# Designing a minibinder against ribonuclease VapC

This site on the bacterial ribonuclease VapC mixes acidic side chains with leucines and isoleucines, spread over helices and loops. The chemical problem is to cover nonpolar surface while leaving the neighbouring carboxylates either hydrated or supplied with polar partners. The starting binder is a highly charged, largely helical protein of 81 residues.

Target sequence: MSIPSRCVVDASVGIKLIVCEDLSDQATELLSDPHVALDVPDLFFVECANVLWKKVRRGEYLADDAVGDLADLRDIEPSIVSTADLVERAFLIANAEDISAYDACYVALADSLAVPLVTADDRLAAKLAGTGHRVLTLGEM

Starting binder: ERLLRRRLRNLENWTDEQLELYLKRMRIIYRIRRNSRRQRLARKGENGDENLEEEEEEEEEEERREEEELREALERRRRRR

Backbone model:
């Protein structure tokens, strides 16, 4: 499976740089590749922040390092699209495919750009398999 | 196959802008991964696991070497202009 020339990534991909052991090299390859145009809804950063906050609460991550990681994720400089511009389409997708509105924002963005959504969430990918939505898993790459 | 070695073989096909973006992104990503390794090491290092500490030091040294190789590749391209 080859890396697409343009894609949407969800928070599960960004988190692979942080949790590290499984698929972190694949996330590195995707997120570093200068030939790949990266797109995210602004929700991406909130979701990454929430995952890190949970780790900090459990004593598994230093708060200062989490803040630095969030700044670094932003400095990767994906193209950012406001969820306000996505939410109506996202709702229709969530309702039709029985996925959360959060996940549907990523799908809506990918659909609007006619590019795949790349995710590390195999359950999301399985729910969207056989639909008209283009989804690639990080493990397939 | 190491990601950097594969990428170094392909750098001749990249524009200067692509190489600069790649270098910027790799520095950022390596910083995130070092933070993650530090959290892992703090948890496991309570038992004095010397192998884990040595592995983390080797990864950091390799990352520094890779950054230097990328920097040198960019300089060589600029000299060809």
């Amino acid at each position: 499976m080859s890396i697409p020339s343009r894609c949407v990534v969800d928070a599960s991909v960004g988190i692979k740089l942080i949790v590290c052991e499984d698929l972190s090299d694949q996330a590195t390859e995707l997120l570093s590749d200068p030939h790949v145009a990266l797109d995210v809804p602004d929700l991406f950063f909130v979701e990454c922040a929430n995952v890190l906050w949970k780790k900090v609460r459990r004593g598994e991550y230093l708060a200062d390092d989490a803040v630095g990681d969030l700044a670094d994720l932003r400095d990767i400089e994906p193209s950012i699209v406001s969820t306000a511009d996505l939410v109506e389409r996202a709702f229709l997708i969530a309702n039709a495919e029985d996925i959360s509105a959060y996940d549907a924002c990523y799908v809506a963005l990918a659909d609007s750009l006619a590019v795949p959504l790349v995710t590390a969430d195999d359950r999301l990918a399985a729910k969207l398999a056989g639909t008209g939505h283009r989804v690639l898993t990080l493990g397939e790459m | 196959e190491r990601l950097l070695r594969r990428r170094l073989r392909n750098l001749e096909n990249w524009t200067d802008e692509q190489l600069e973006l790649y270098l910027k992104r790799m520095r950022i990503i390596y910083r995130i991964r070092r933070n993650s390794r530090r959290q892992r090491l703090a948890r496991k290092g309570e038992n004095g696991d010397e192998n884990l500490e040595e592995e983390e030091e080797e990864e950091e040294e390799e990352e520094r070497r890779e950054e230097e190789e990328l920097r040198e590749a960019l300089e060589r391209r600029r000299r060809r202009r």

All structures and binding effects here are computed rather than measured. Each design makes changes to the parent sequence, meaning the best binder so far, and is compared with it.

## 1. Arg7Phe/Ile28Arg/Ala42Arg/Arg43Val

Arg7Phe/Ile28Arg/Ala42Arg/Arg43Val is predicted to bind better and becomes the parent sequence. Binder position 28 trades contact with target Ile76 for a salt bridge to Asp75, and Arg42 gains a hydrogen bond to the target's Gly59 backbone. Position 7 loses its bonds to target Glu29 and Asp33, while Val43 only grazes target Glu60. The new arginines plausibly help, but no change is tested alone.

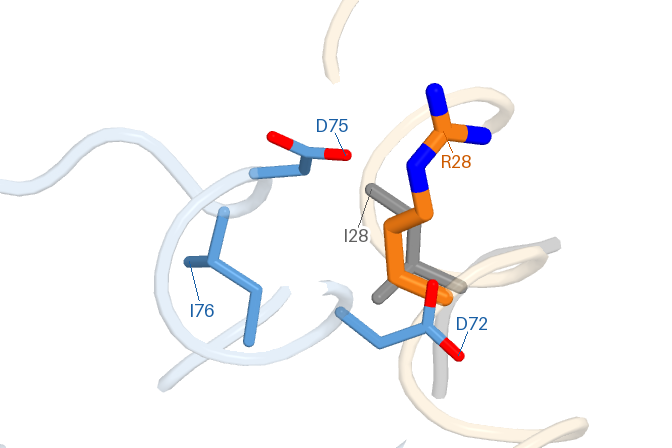
Ile28Arg beside target Asp72, Asp75 and Ile76, with the old side chain gray, the new one orange and target residues blue. Only one of the repeated predictions is pictured each time, with dashes for its possible hydrogen bonds; the description keeps to bonds found in a majority of the models.

## 2. Asn35Arg

Asn35Arg leaves predicted binding about the same and is not kept. Asparagine's hydrogen bond to target Asp69 gives way to salt bridges with Asp69 and Asp72. The cost of desolvating and ordering a long, charged side chain may cancel the added attraction.

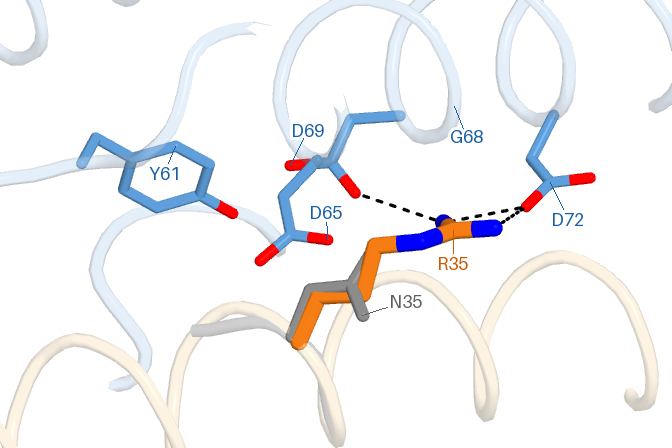
Asn35Arg with target Tyr61, Asp65, Gly68, Asp69 and Asp72.

## 3. Arg28Lys

With Arg28Lys, predicted binding is essentially unchanged, so arginine stays. Lysine lies against the same target residues, Asp72 and Asp75, and extends the charge pairing to Asp72. Either long cation appears to suit this acidic patch.

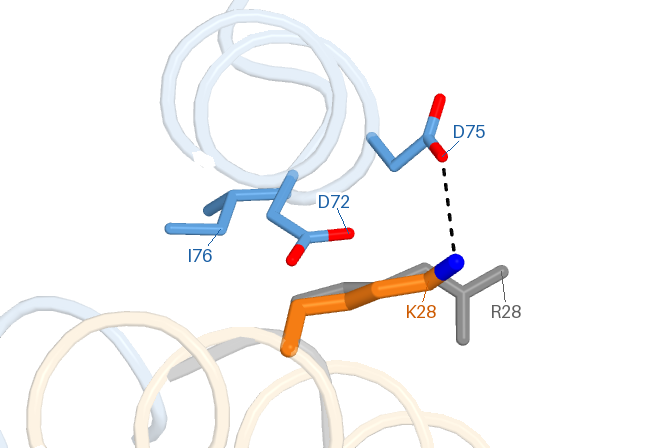
Arg28Lys near target Asp72, Asp75 and Ile76.

## 4. Leu3Pro/Tyr22Leu

The Leu3Pro/Tyr22Leu design is predicted to bind better, and both changes carry forward. Pro3 stays against target Asp25 and Glu29 but leaves Thr28; Leu22 covers target Ser32 and Pro34 as tyrosine did. Binder Arg6 replaces Arg2 as the partner of target Glu29, and Phe7 now meets target Glu29 and Asp33. Proline's rigidity may reposition the binder's N-terminus, though its effect cannot be separated from leucine's.

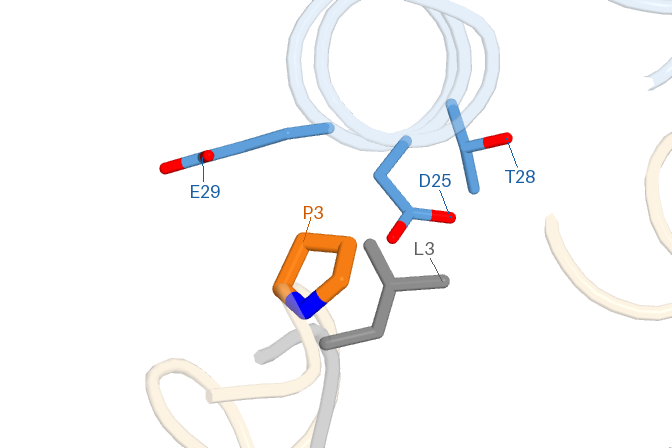
Leu3Pro with target Asp25, Thr28 and Glu29.

## 5. Trp14Met

Trp14Met is predicted to bind better and joins the parent sequence. Both side chains rest on target Pro34 and His35, but flexible methionine may fit this loop more easily. Elsewhere, binder Arg6 gains a salt bridge to target Asp33 and binder Arg33 a hydrogen bond to target Ser24, while binder Gln18 leaves target His35.

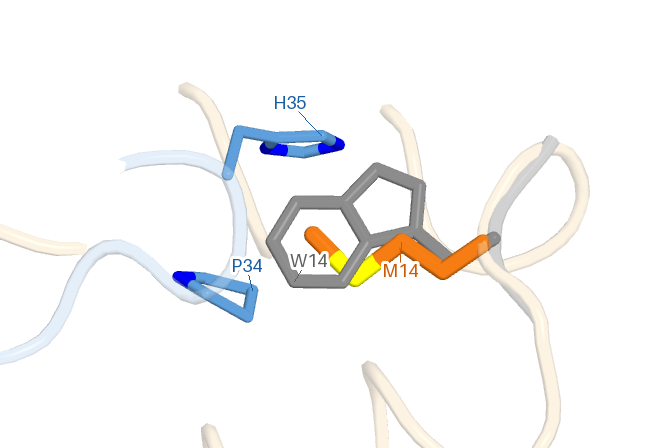
Trp14Met beside target Pro34 and His35.

## 6. Arg25Asn

Arg25Asn is predicted to bind worse and is dropped. Asparagine still touches target Ser32 and Ile76 but lacks arginine's hydrogen bonds to the Asp33 and Ile76 backbones, probably because it is too short. Binder Lys24 also loses its salt bridge to target Glu77.

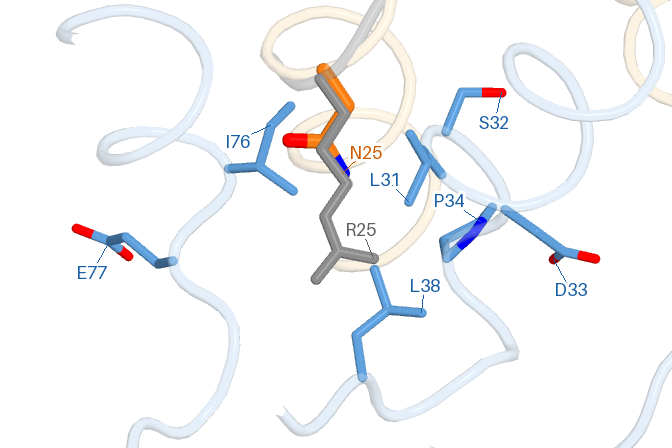
Arg25Asn among target residues including Ser32, Asp33, Ile76 and Glu77.

## 7. Pro3Tyr/Arg25Ile/Gln39Tyr/Arg40Met

Predicted binding is far worse with Pro3Tyr/Arg25Ile/Gln39Tyr/Arg40Met, and the parent sequence stands. Ile25 cannot supply arginine's hydrogen bonds to the target backbone, and Tyr39 loses glutamine's to target Leu62 and Asp65. Tyr3 adds contact with target Glu29, while position 40 remains peripheral. The missing hydrogen bonds are a likely cause, although the individual costs are unresolved.

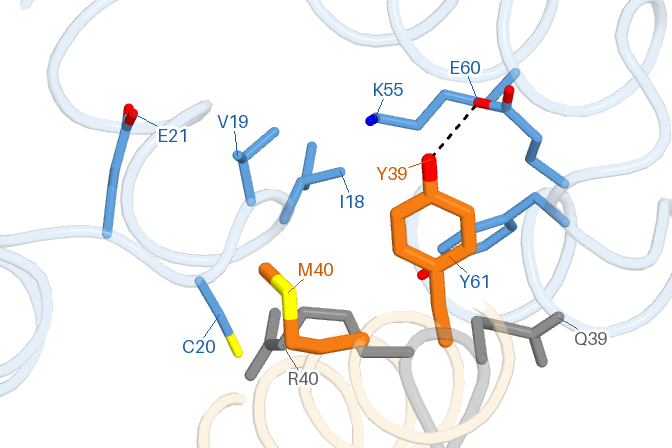
Gln39Tyr/Arg40Met with target residues including Cys20, Glu21, Glu60 and Tyr61.

## 8. Glu1Tyr/Pro3Asn

Glu1Tyr/Pro3Asn is predicted to bind far worse and is discarded. Position 1 only brushes target Asp25 either way. Asn3 hydrogen-bonds to target Glu29 but abandons proline's contacts with Asp25 and Thr28. Losing the rigid ring may matter, though the contacts hardly explain so large a decline.

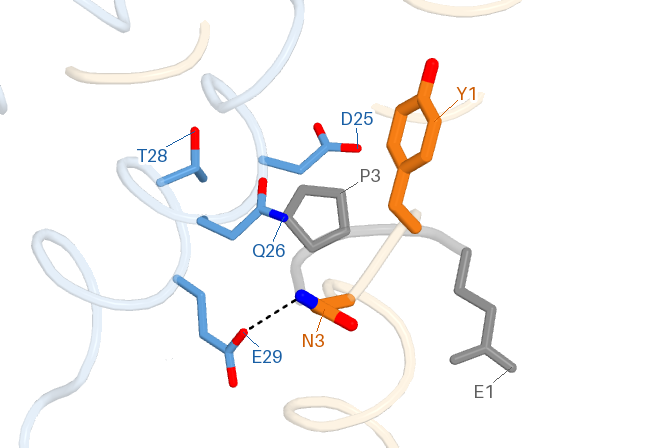
Glu1Tyr/Pro3Asn near target Asp25, Gln26, Thr28 and Glu29.

## 9. Ile32Met

Ile32Met gives worse predicted binding, so isoleucine remains. Methionine retains target Asp69, Asp72 and Leu73 and reaches Ile76, but loses Leu17 and Ile18. The compact, branched isoleucine seems to fill this hydrophobic patch more closely.

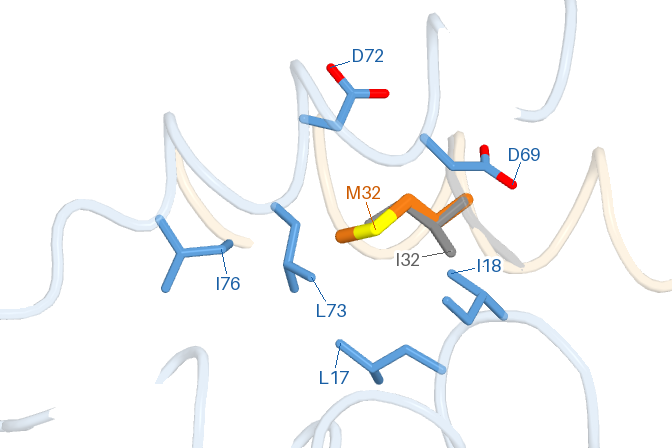
Ile32Met amid target Leu17, Ile18, Asp69, Asp72, Leu73 and Ile76.

## 10. Phe7Tyr/Arg42Tyr

The Phe7Tyr/Arg42Tyr design is predicted to bind worse and is set aside. Tyr7 gains a hydrogen bond to target Asp33 but leaves Glu29. Tyr42 finds no lasting partner, whereas arginine bonded to the target's Gly59 backbone and leaned on Leu62. These losses may outweigh the new bond.

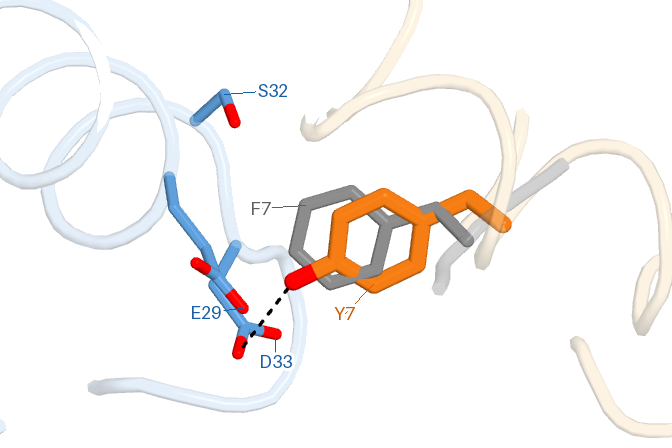
Phe7Tyr with target Glu29, Ser32 and Asp33.

## 11. Met14Leu

Met14Leu is predicted to bind about as well as the parent sequence, which is retained. Leucine only skims target Pro34 and His35, while binder Phe7 picks up contact with that proline, perhaps compensating.

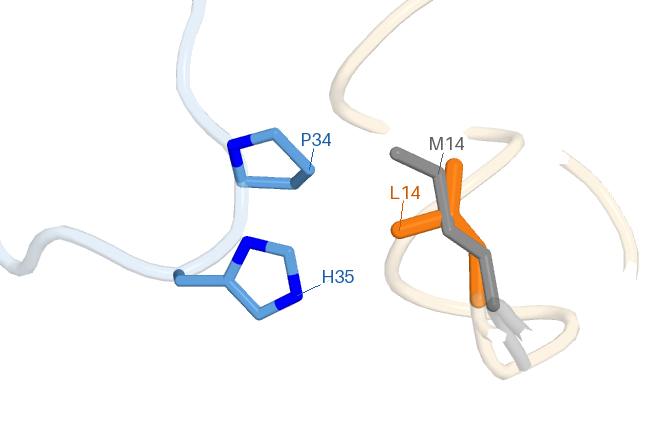
Met14Leu beside target Pro34 and His35.

## 12. Ala73Gln

With Ala73Gln, the design is predicted to bind worse and is not adopted. This position in the binder's third helix has no persistent target contact before or after. Binder Arg6 loses its salt bridge to target Asp33, but no direct contact explains the result.

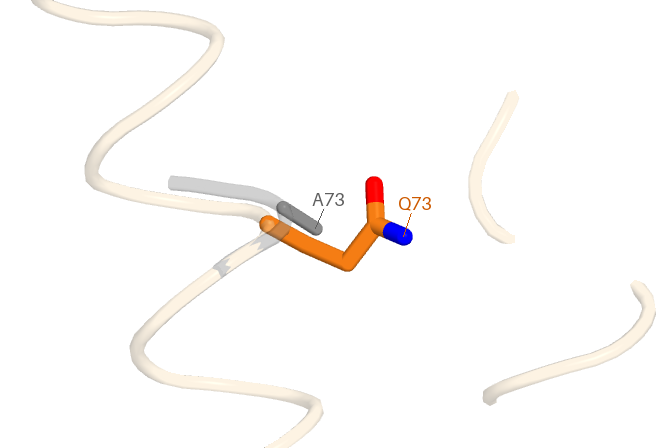
Ala73Gln, with no target residue near enough to draw.

## 13. Arg6Lys/Phe7Met/Leu22Phe/Arg28Ser

Arg6Lys/Phe7Met/Leu22Phe/Arg28Ser is predicted to bind worse, and none of it is kept. Lys6 pairs with target Glu29 but not Asp33, and Ser28 touches target Asp72 but not Asp75. Met7 exchanges target Glu29 for Pro34, while Phe22 preserves leucine's contacts. Poorer charge complementarity is one possible reason for the combined effect.

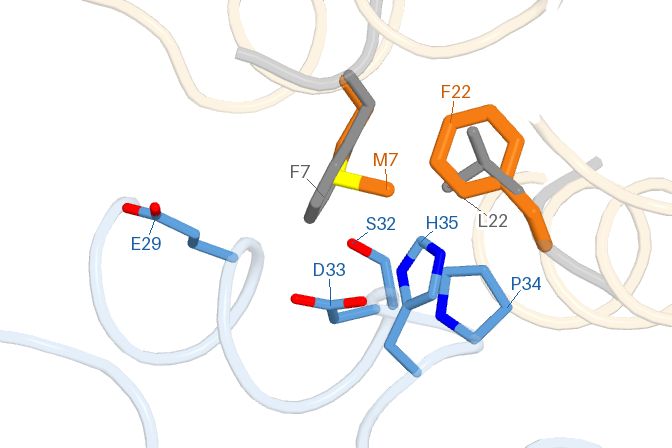
Phe7Met/Leu22Phe near target Glu29, Ser32, Asp33, Pro34 and His35.

## 14. Glu1Ser/Ile29Thr

Predicted binding is worse for Glu1Ser/Ile29Thr, leaving the parent sequence in place. Ser1 loses a faint contact with target Asp25. Thr29 keeps target Leu17, Leu31 and Ile76 and hydrogen-bonds to Ser32, but leaves Thr28. Binder Arg33 also loses its bonds to target Ser24 and Asp25. A smaller, polar residue at 29 may suit its nonpolar neighbours poorly, though that change is not isolated.

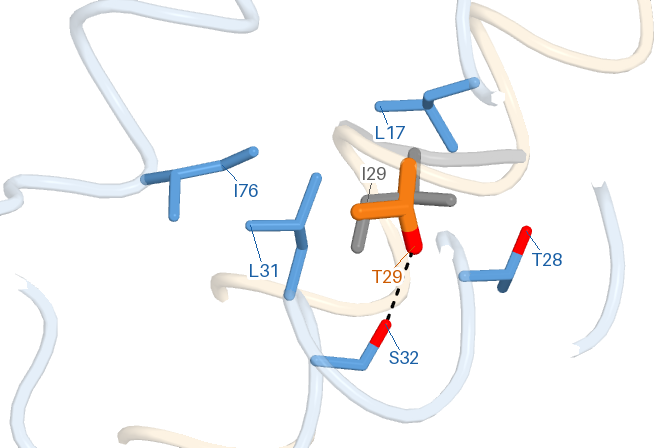
Ile29Thr among target Leu17, Thr28, Leu31, Ser32 and Ile76.

## 15. Leu22Met/Gln39Tyr

Leu22Met/Gln39Tyr is predicted to bind far worse and is rejected. Met22 holds target Pro34 but loses Ser32. Tyr39 this time preserves the hydrogen bonds to target Leu62 and Asp65 and adds contact with Glu60. Binder Arg6, Phe7 and Met14 each lose some contact, yet the size of the decline remains unexplained. Design 7 shares Gln39Tyr, which makes it suspect without proving it responsible.

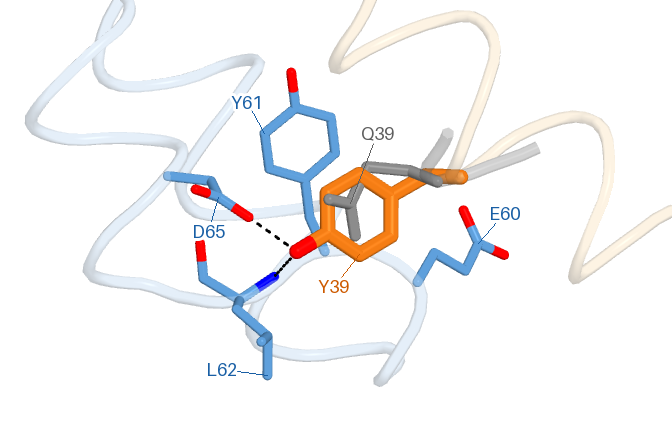
Gln39Tyr with target Glu60, Tyr61, Leu62 and Asp65.

## 16. Arg37Met

The Arg37Met design is predicted to bind worse, so arginine is retained. It has no stable target partner, and methionine merely grazes target Cys20. Binder Arg33 loses its hydrogen bond to target Ser24, and binder Gln39 its packing against target Leu62. Removing positive charge near an acidic surface may also contribute.

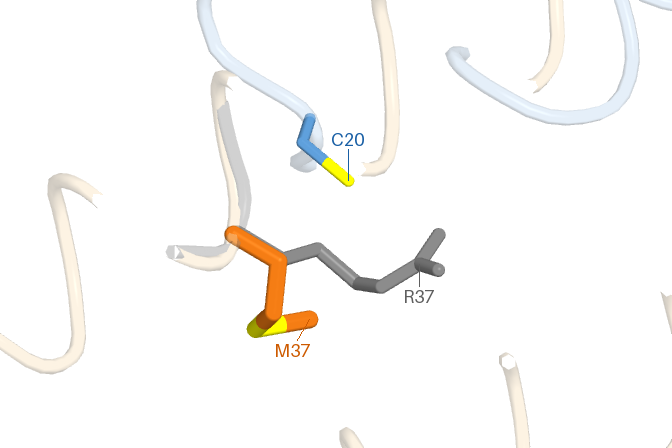
Arg37Met near target Cys20.

## The resulting binder

Design 5 is the best overall and is predicted to bind far better than the starting binder. It carries Leu3Pro/Arg7Phe/Trp14Met/Tyr22Leu/Ile28Arg/Ala42Arg/Arg43Val.

Final binder: ERPLRRFLRNLENMTDEQLELLLKRMRRIYRIRRNSRRQRLRVKGENGDENLEEEEEEEEEEERREEEELREALERRRRRR

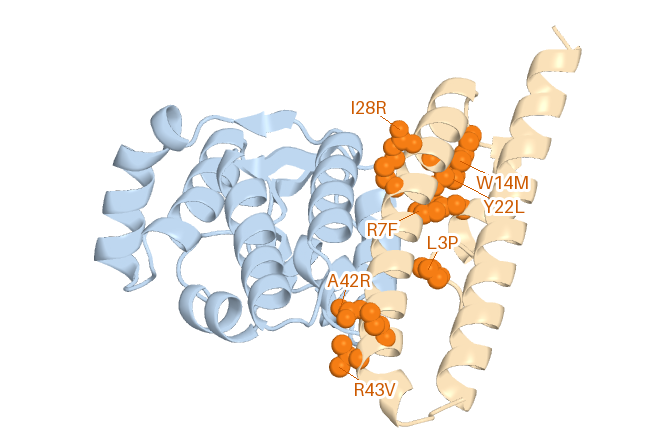
The final complex, with the target pale blue, the binder pale orange and side chains that differ from the start as orange spheres.

## What this target wants

The predictions favor a helix with a nonpolar centre and cationic or hydrogen-bonding flanks. On the binder's second helix, branched Ile29 and Ile32 together cover target Leu17, Ile18, Leu31, Leu73 and Ile76. Around them, binder Arg25, Gln39 and Arg42 bond to the target backbone, while binder Lys24, Arg31 and Arg33 pair with carboxylates. Position 28 accepts arginine or lysine.

Nearer the binder's N-terminus, the predictions favor methionine or leucine at 14 beside the target's Pro34 loop, with binder Arg6 bridging target Glu29 and Asp33. Binder Pro3, Phe7 and Leu22 are supported only in combinations.

The clearest changes to avoid are asparagine at 25 and methionine at 32, along with Arg37Met and Ala73Gln outside the main contacts. Combined changes also caution against replacing Pro3, placing threonine at 29, or using tyrosine at 39 or 42. An extra salt bridge or hydrogen bond does not by itself ensure better predicted binding.